The target is the major type 1 subunit fimbrin (pilin) from Pseudomonas.

Target sequence: MKKLLVAALMSAASVGAYAADVKVTFDGEVVDETCKINGADPLVDVLVTLPKVSATSFSEASRVSGAKKFDLKLTDCTAAPTVRWEPLPNVDLTTGNLKNLSAGGSNVQVQVLDIDQRVVDLNDDTGYKVTLDANNAATVSYYGQYYANTLPATAGLVNTYGFVTLTYDN

Starting minibinder sequence: GKNFALILIRIKDEDGDGNSDANPAKFFKDLFRFLKKNSPKFKSKEAILERIAAFVRENPEAFDFDEERLEKLIDYFADQ

In silico complex, binder last:
């Protein structure tokens, strides 16, 4: 499978298009498993703003600064999801942190911690199975913080992203 | 069934705008939205992988073309 995808990337583009589907109506009910996330339906955009810190806050003895808690508030869940961070191209393969994508910005990275303040390796997040409360709700919490992979840290803007998926067993 | 939700987590410092027209987060958000909308229509893992490959080919700057990273993405979609 993996070798097939690499070969497909090196081959001429395939034009297998399902451009227009015929509408089909079935007798029955199909229910999507889902949660509302921070009060919204899925495909949610969450903005986390880390506090401003000085580049001089970082040293060999303290490579992290600026921790900020953020929550994913799950409500109206039809099933308990597994929550997982995605190993995207902007994840540093050595550190497991998010690379800064701001052009000309700081050389720091963004590190994710779970609620117990343990580092989440974004290269290899195996997922967290949520336990819903009696109201079919839960809160999943993380921290974002700056991480100086390289010293001295340089001043500059920080702007990056990650993806979290909720998956439901069927 | 292949049910999932996608959450984009944008992280910025206080002076940044949290949004960038240089736009890797938008590419991934659009890919995941497309795959979620179309996943009931995919009949095999190979079909999903072909669409991902086409998306990557159309947007080579969105990937660092790290084969290990791409293989992890393929494995994720193949296992869904």
């Amino acid at each position: 499978m993996k070798k097939l995808l690499v070969a497909a990337l090196m081959s001429a583009a395939s034009v297998g298009a399902y451009a227009a589907d015929v509408k089909v109506t079935f007798d029955g009910e199909v229910v999507d498993e889902t949660c509302k996330i921070n009060g919204a339906d899925p495909l949610v955009d969450v903005l986390v703003t880390l506090p401003k810190v000085s580049a001089t806050s970082f040293s060999e003895a303290s490579r992290v600064s600026g921790a900020k808690k953020f929550d994913l508030k799950l409500t109206d869940c039809t099933a308990a999801p597994t929550v997982r961070w995605e190993p995207l191209p902007n994840v540093d393969l050595t550190t497991g942190n998010l690379k800064n994508l701001s052009a000309g910005g700081s050389n720091v990275q963004v590190q994710v911690l779970d609620i117990d303040q343990r580092v989440v390796d974004l290269n290899d997040d195996t997922g967290y199975k949520v336990t819903l409360d009696a109201n079919n709700a839960a809160t999943v919490s993380y921290y974002g913080q700056y991480y100086a992979n390289t010293l001295p840290a340089t001043a500059g803007l920080v702007n990056t992203y990650g993806f979290v998926t909720l998956t439901y067993d069927n | 069934g292949k049910n999932f939700a996608l959450i984009l987590i944008r992280i910025k410092d206080e002076d940044g705008d949290g949004n960038s027209d240089a736009n890797p987060a938008k590419f991934f958000k659009d890919l995941f939205r497309f795959l979620k909308k179309n996943s009931p229509k995919f009949k095999s893992k190979e079909a999903i992988l072909e669409r991902i490959a086409a998306f990557v080919r159309e947007n080579p700057e969105a990937f660092d073309f790290d084969e290990e990273r791409l293989e992890k993405l393929i494995d994720y979609f193949a296992d869904q």

All structures and binding effects described here are computer predictions, not measurements.

## Round 1: Positions 8 and 12

Together, Leu8→Asn and Lys12→Ser in the binder's strand are predicted to be helpful. The starting design has no reliable placement on the target. Now Asn8 pairs its backbone with target Val44 and Val46 and hydrogen-bonds to Asp45, while Ser12 pairs with target Val48 and Leu50. Neither swap can be credited alone, and both carry forward.

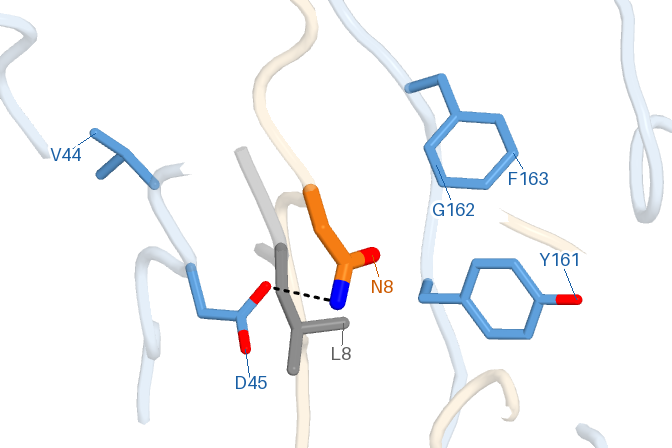
Leu8→Asn, with the old side chain gray, the new one orange, and target residues including Val44, Asp45 and Phe163 blue. Here and below, any dashes link polar atoms that lie close in one sampled model; the description keeps to bonds found in a majority of the models.

## Round 2: Positions 4 and 72

Phe4→Arg in the strand and Lys72→His in helix 3 are expected to hurt badly. Phe4 only grazed the target, while Lys72 hydrogen-bonded to the backbone of target Val91. The variant cannot be placed reliably, leaving the cause unclear. Both swaps are dropped.

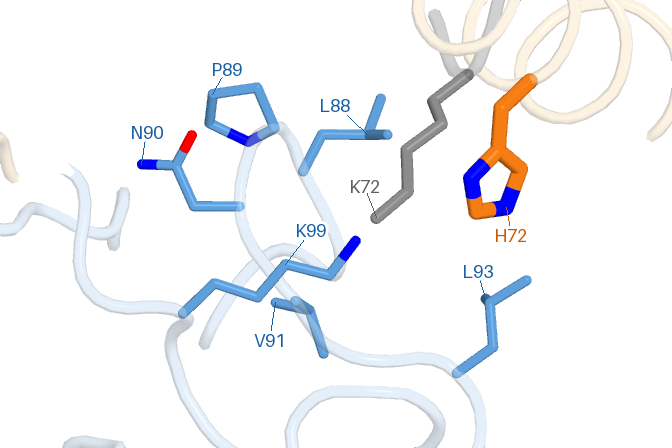
Lys72→His, overlaid on the earlier pose near target Val91, Leu93 and Lys99.

## Round 3: Positions 5, 6 and 21

Ala5→Asn and Leu6→Ile in the strand, with Asp21→Val in helix 1, are expected to help greatly. Asn5 adds hydrogen bonds to target Thr34 and Tyr168, and Ile6 keeps leucine's contact with target Phe163. Where Asp21 had no lasting partner, Val21 rests against target Leu101, Asn159 and Tyr161, a partly hydrophobic patch that plausibly suits valine. All three are kept, their separate shares unknown.

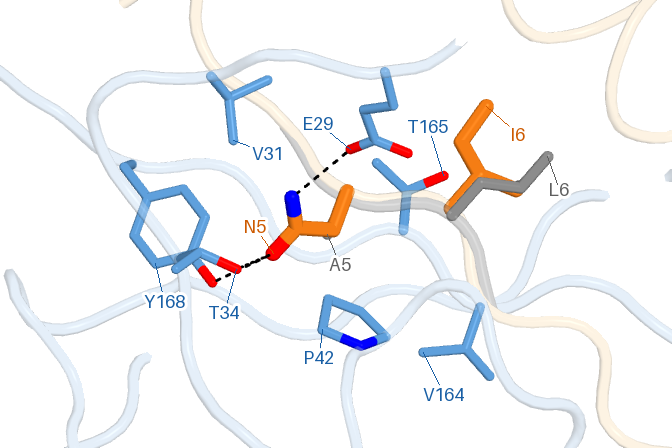
Ala5→Asn and Leu6→Ile, with target Thr34, Pro42 and Tyr168.

## Round 4: Positions 11 and 57

Combining Ile11→Phe in the strand with Arg57→Met in helix 2 is predicted to be harmful. Ile11 sits among target Val48, Leu50 and Val110; phenylalanine also reaches Phe70 and Trp85, perhaps crowding the pocket. Met57 gives up arginine's packing against target Tyr18. Either could be responsible, and neither stays.

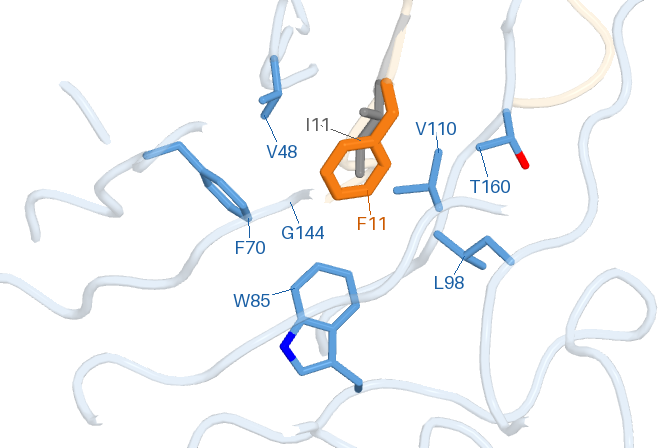
Ile11→Phe among target Val48, Phe70, Trp85 and Val110.

## Round 5: Position 72

On its own, Lys72→Glu is expected to hurt severely. It removes a positive charge near target Lys99, which looks attractive, but loses the hydrogen bond to target Val91 and most contact with Leu93. Charge matching seems a poor guide here, and lysine remains.

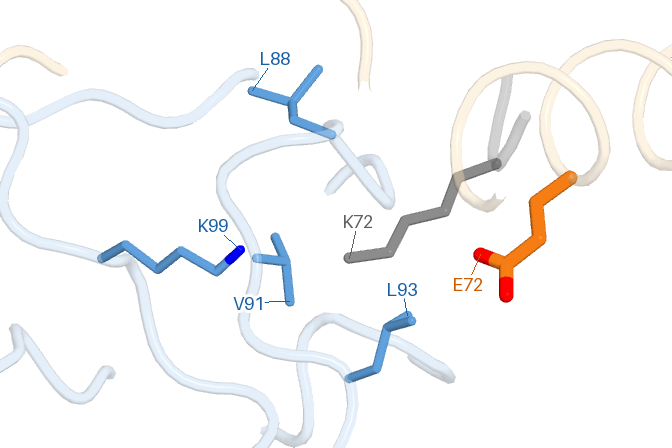
Lys72→Glu beside target Val91, Leu93 and Lys99.

## Round 6: Positions 1 and 5

Gly1→Ala at the N-terminus and Asn5→Gln are predicted to be harmful. Ala1 gains contact with target Tyr168. The longer Gln5 still bonds to that tyrosine but trades the hydrogen bond with target Thr34 for one to the Cys35 backbone. The shorter amide may fit better, though the swaps are not separated. Both are discarded.

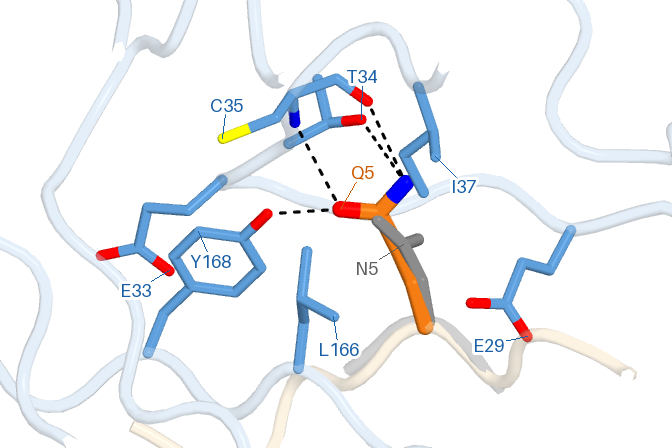
Asn5→Gln near target Thr34, Cys35 and Tyr168.

## Round 7: Position 52

In helix 2, Ile52→Val is predicted to be very harmful. Isoleucine touches Leu9 in a target helix, whereas valine, one carbon smaller, holds no stable contact. Lost hydrophobic reach is a likely reason, and Ile52 stays.

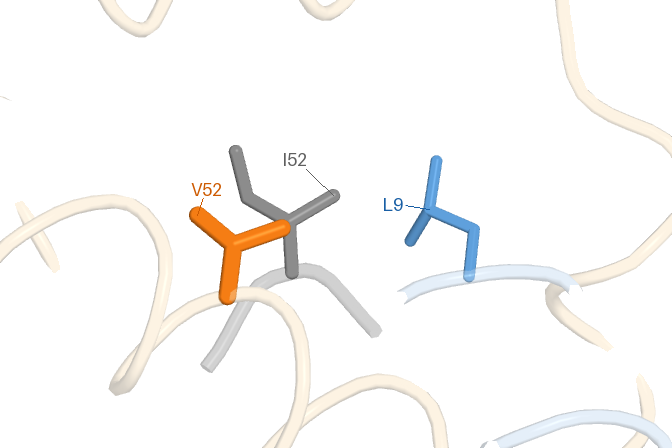
Ile52→Val with target Leu9.

## Round 8: Position 33

Arg33→Trp in helix 1 is expected to hurt substantially. Arginine forms a salt bridge with target Glu29; tryptophan lies against target Leu43 instead. The hydrophobic contact apparently cannot replace the charge pair, so the best design so far is unchanged.

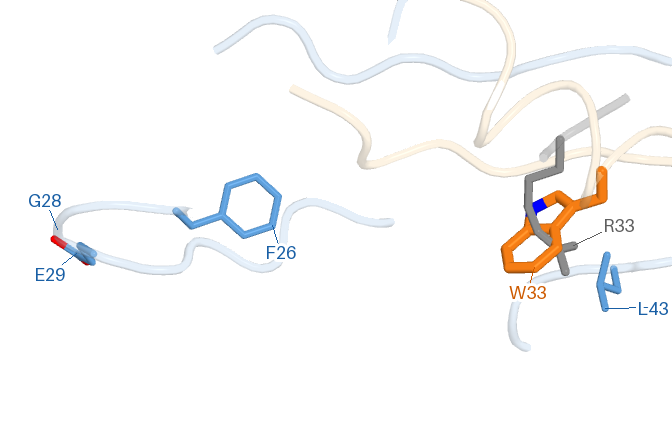
Arg33→Trp near target Glu29 and Leu43.

## Round 9: Position 28

Phe28→Val, also in helix 1, is expected to help. The ring lay against target Pro89 and Phe163, while valine finds no consistent partner, so local contacts do not explain the gain. The binder shifts, bringing its Phe4 against target Thr167 and its Asn5 against target Ile37. Less bulk may allow better seating. Val28 carries forward.

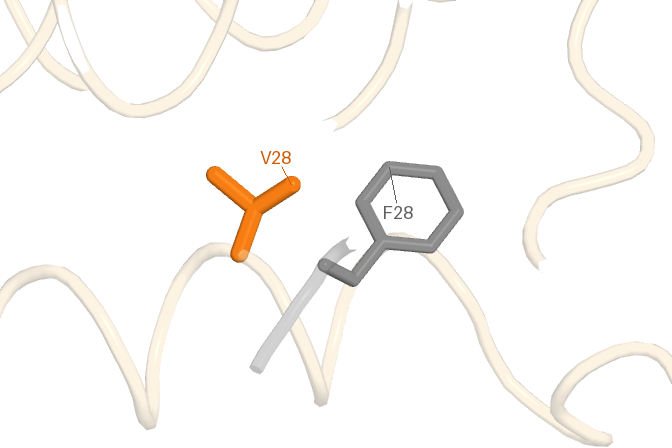
Phe28→Val, with the old binder overlaid on the new pose and no target residue close enough to draw.

## Round 10: Positions 6 and 13

The strand swaps Ile6→Arg and Asp13→Glu are predicted to be harmful. Arg6 keeps isoleucine's contacts but puts a charge beside hydrophobic target Leu43. Glu13 retains backbone pairing with target Val158, yet loses aspartate's packing and extra hydrogen bond there. Either change might account for the cost, and both are dropped.

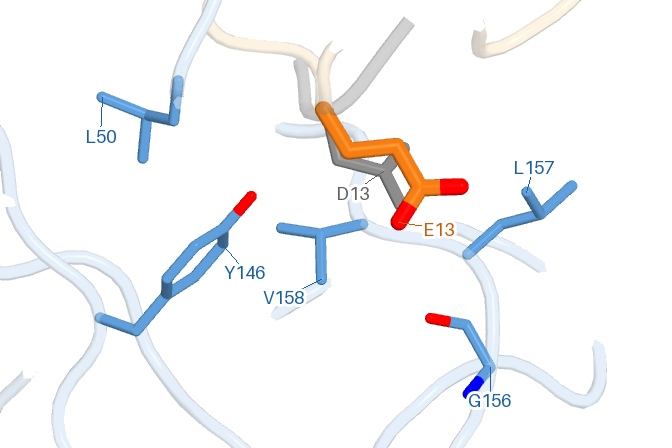
Asp13→Glu beside target Leu157 and Val158.

## Round 11: Positions 8 and 55

Asn8→Leu, with Phe55→Trp in helix 2, is expected to hurt considerably. Leu8 preserves backbone pairing but cannot make asparagine's side-chain hydrogen bond to target Asp45. Trp55 gains a bond to the backbone of target Leu43 while losing contact with Val44 and Asp45. Neither is adopted.

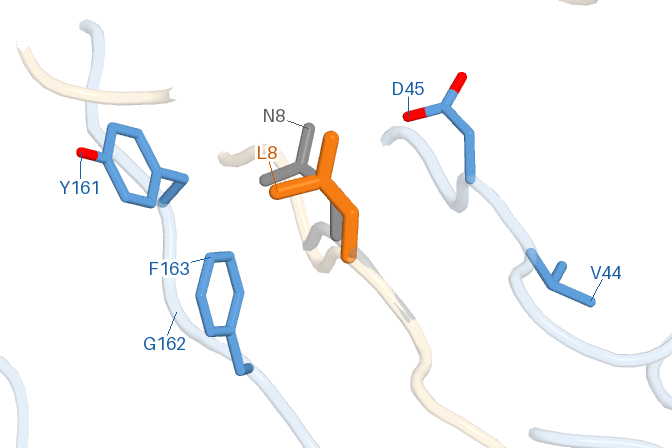
Asn8→Leu near target Asp45, Tyr161 and Phe163.

## Round 12: Positions 8, 30 and 55

Asn8→Leu, Asp30→Ala and Phe55→His are together predicted to be very harmful. The hydrogen bond to target Asp45 disappears again, Ala30 in helix 1 loses one to target Tyr161, and His55 no longer touches target Val44. Two setbacks cast suspicion on Leu8, but both also alter position 55. The best design so far stands.

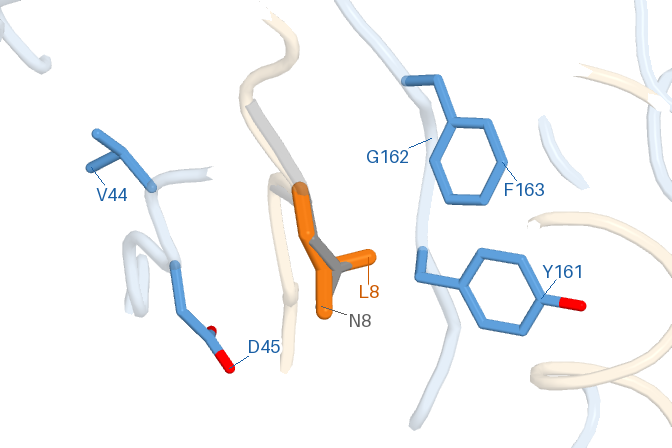
Asn8→Leu with target Val44, Asp45 and Phe163.

## Round 13: Positions 10 and 24

Arg10→Gln in the strand and Pro24→Glu in helix 1 are predicted to be helpful. Gln10 surrenders a salt bridge with target Asp45 but keeps backbone pairing with Val46 and Val48. As the binder shifts, Glu24 hydrogen-bonds to target Tyr161, where proline had no regular contact. That bond, or glutamate's greater helix propensity, may outweigh the lost bridge. Both swaps are kept.

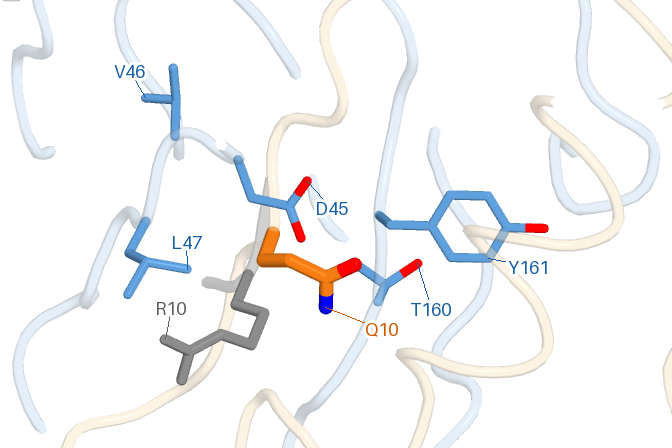
Arg10→Gln beside target Asp45, Val46 and Leu47.

## Round 14: Positions 8, 13 and 15

Asn8→His and Asp13→Ser, with Asp15→Glu in the following loop, are expected to hurt. His8 and Ser13 preserve their predecessors' hydrogen bonds, though Ser13 loses contact with target Leu157. Glu15 exchanges a salt bridge with target Lys52 for packing against Thr49, possibly a poor trade. None is retained.

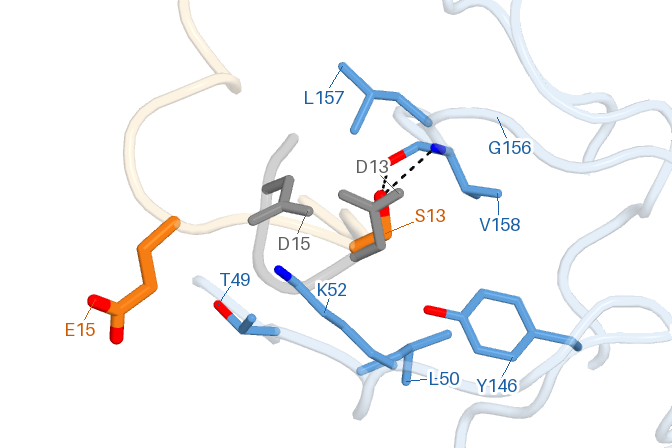
Asp13→Ser and Asp15→Glu near target Thr49, Lys52, Leu157 and Val158.

## Round 15: Positions 7 and 72

Pairing Ile7→Ala in the strand with Lys72→Arg is predicted to be highly harmful. Alanine loses isoleucine's packing against target Ile37 and Leu166, and the binder moves. Arg72 adds hydrogen bonds to the backbones of target Leu88, Pro89 and Val91 but approaches positive Lys99. A hydrophobic gap, repulsion or both may be responsible. Both swaps are dropped.

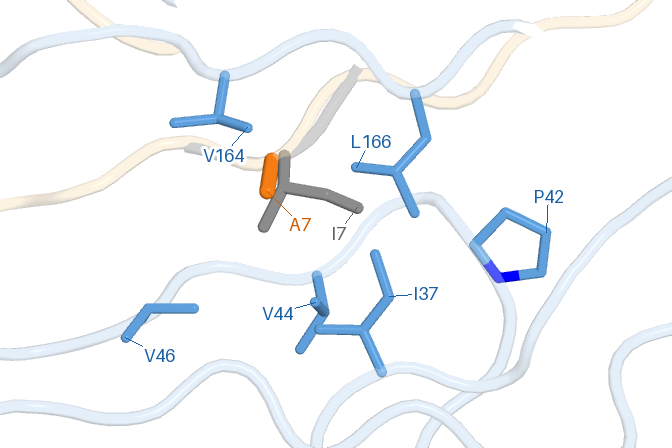
Ile7→Ala among target Ile37, Val164 and Leu166.

## What this target wants

The best design overall comes from round 13: GKNFNIINIQISDEDGDGNSVANEAKFVKDLFRFLKKNSPKFKSKEAILERIAAFVRENPEAFDFDEERLEKLIDYFADQ

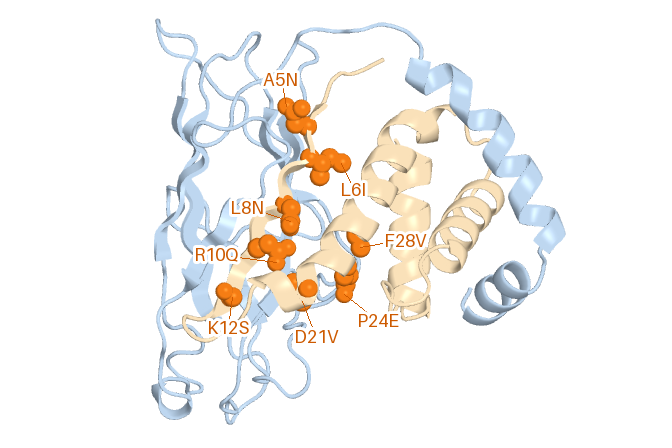
The final complex, with the target pale blue, the binder pale orange, and side chains that differ from the start as orange spheres.

The predictions favor a binder strand that pairs with target Val46–Leu50 on one side and Val158–Leu166 on the other. Binder Ile7, Ile9 and Ile11 supply branched hydrophobic packing. Short polar side chains supply specific bonds: Asn5 to target Tyr168, Asn8 to target Asp45, Asp13 to target Val158, and Asp15 to target Lys52.

In the binder's helices, the predictions favor small hydrophobic residues at 21 and 28, and glutamate at 24 alongside the strand's Gln10. They also favor keeping Lys72, Arg33 and Ile52, although the last two show no steady target contact in the final pose.

The clearest things to avoid are an acid at 72, tryptophan at 33 and a shorter side chain at 52. Combined swaps also caution against shrinking Ile7, enlarging Ile11, putting leucine at 8, or lengthening the polar side chains at 5, 13 and 15.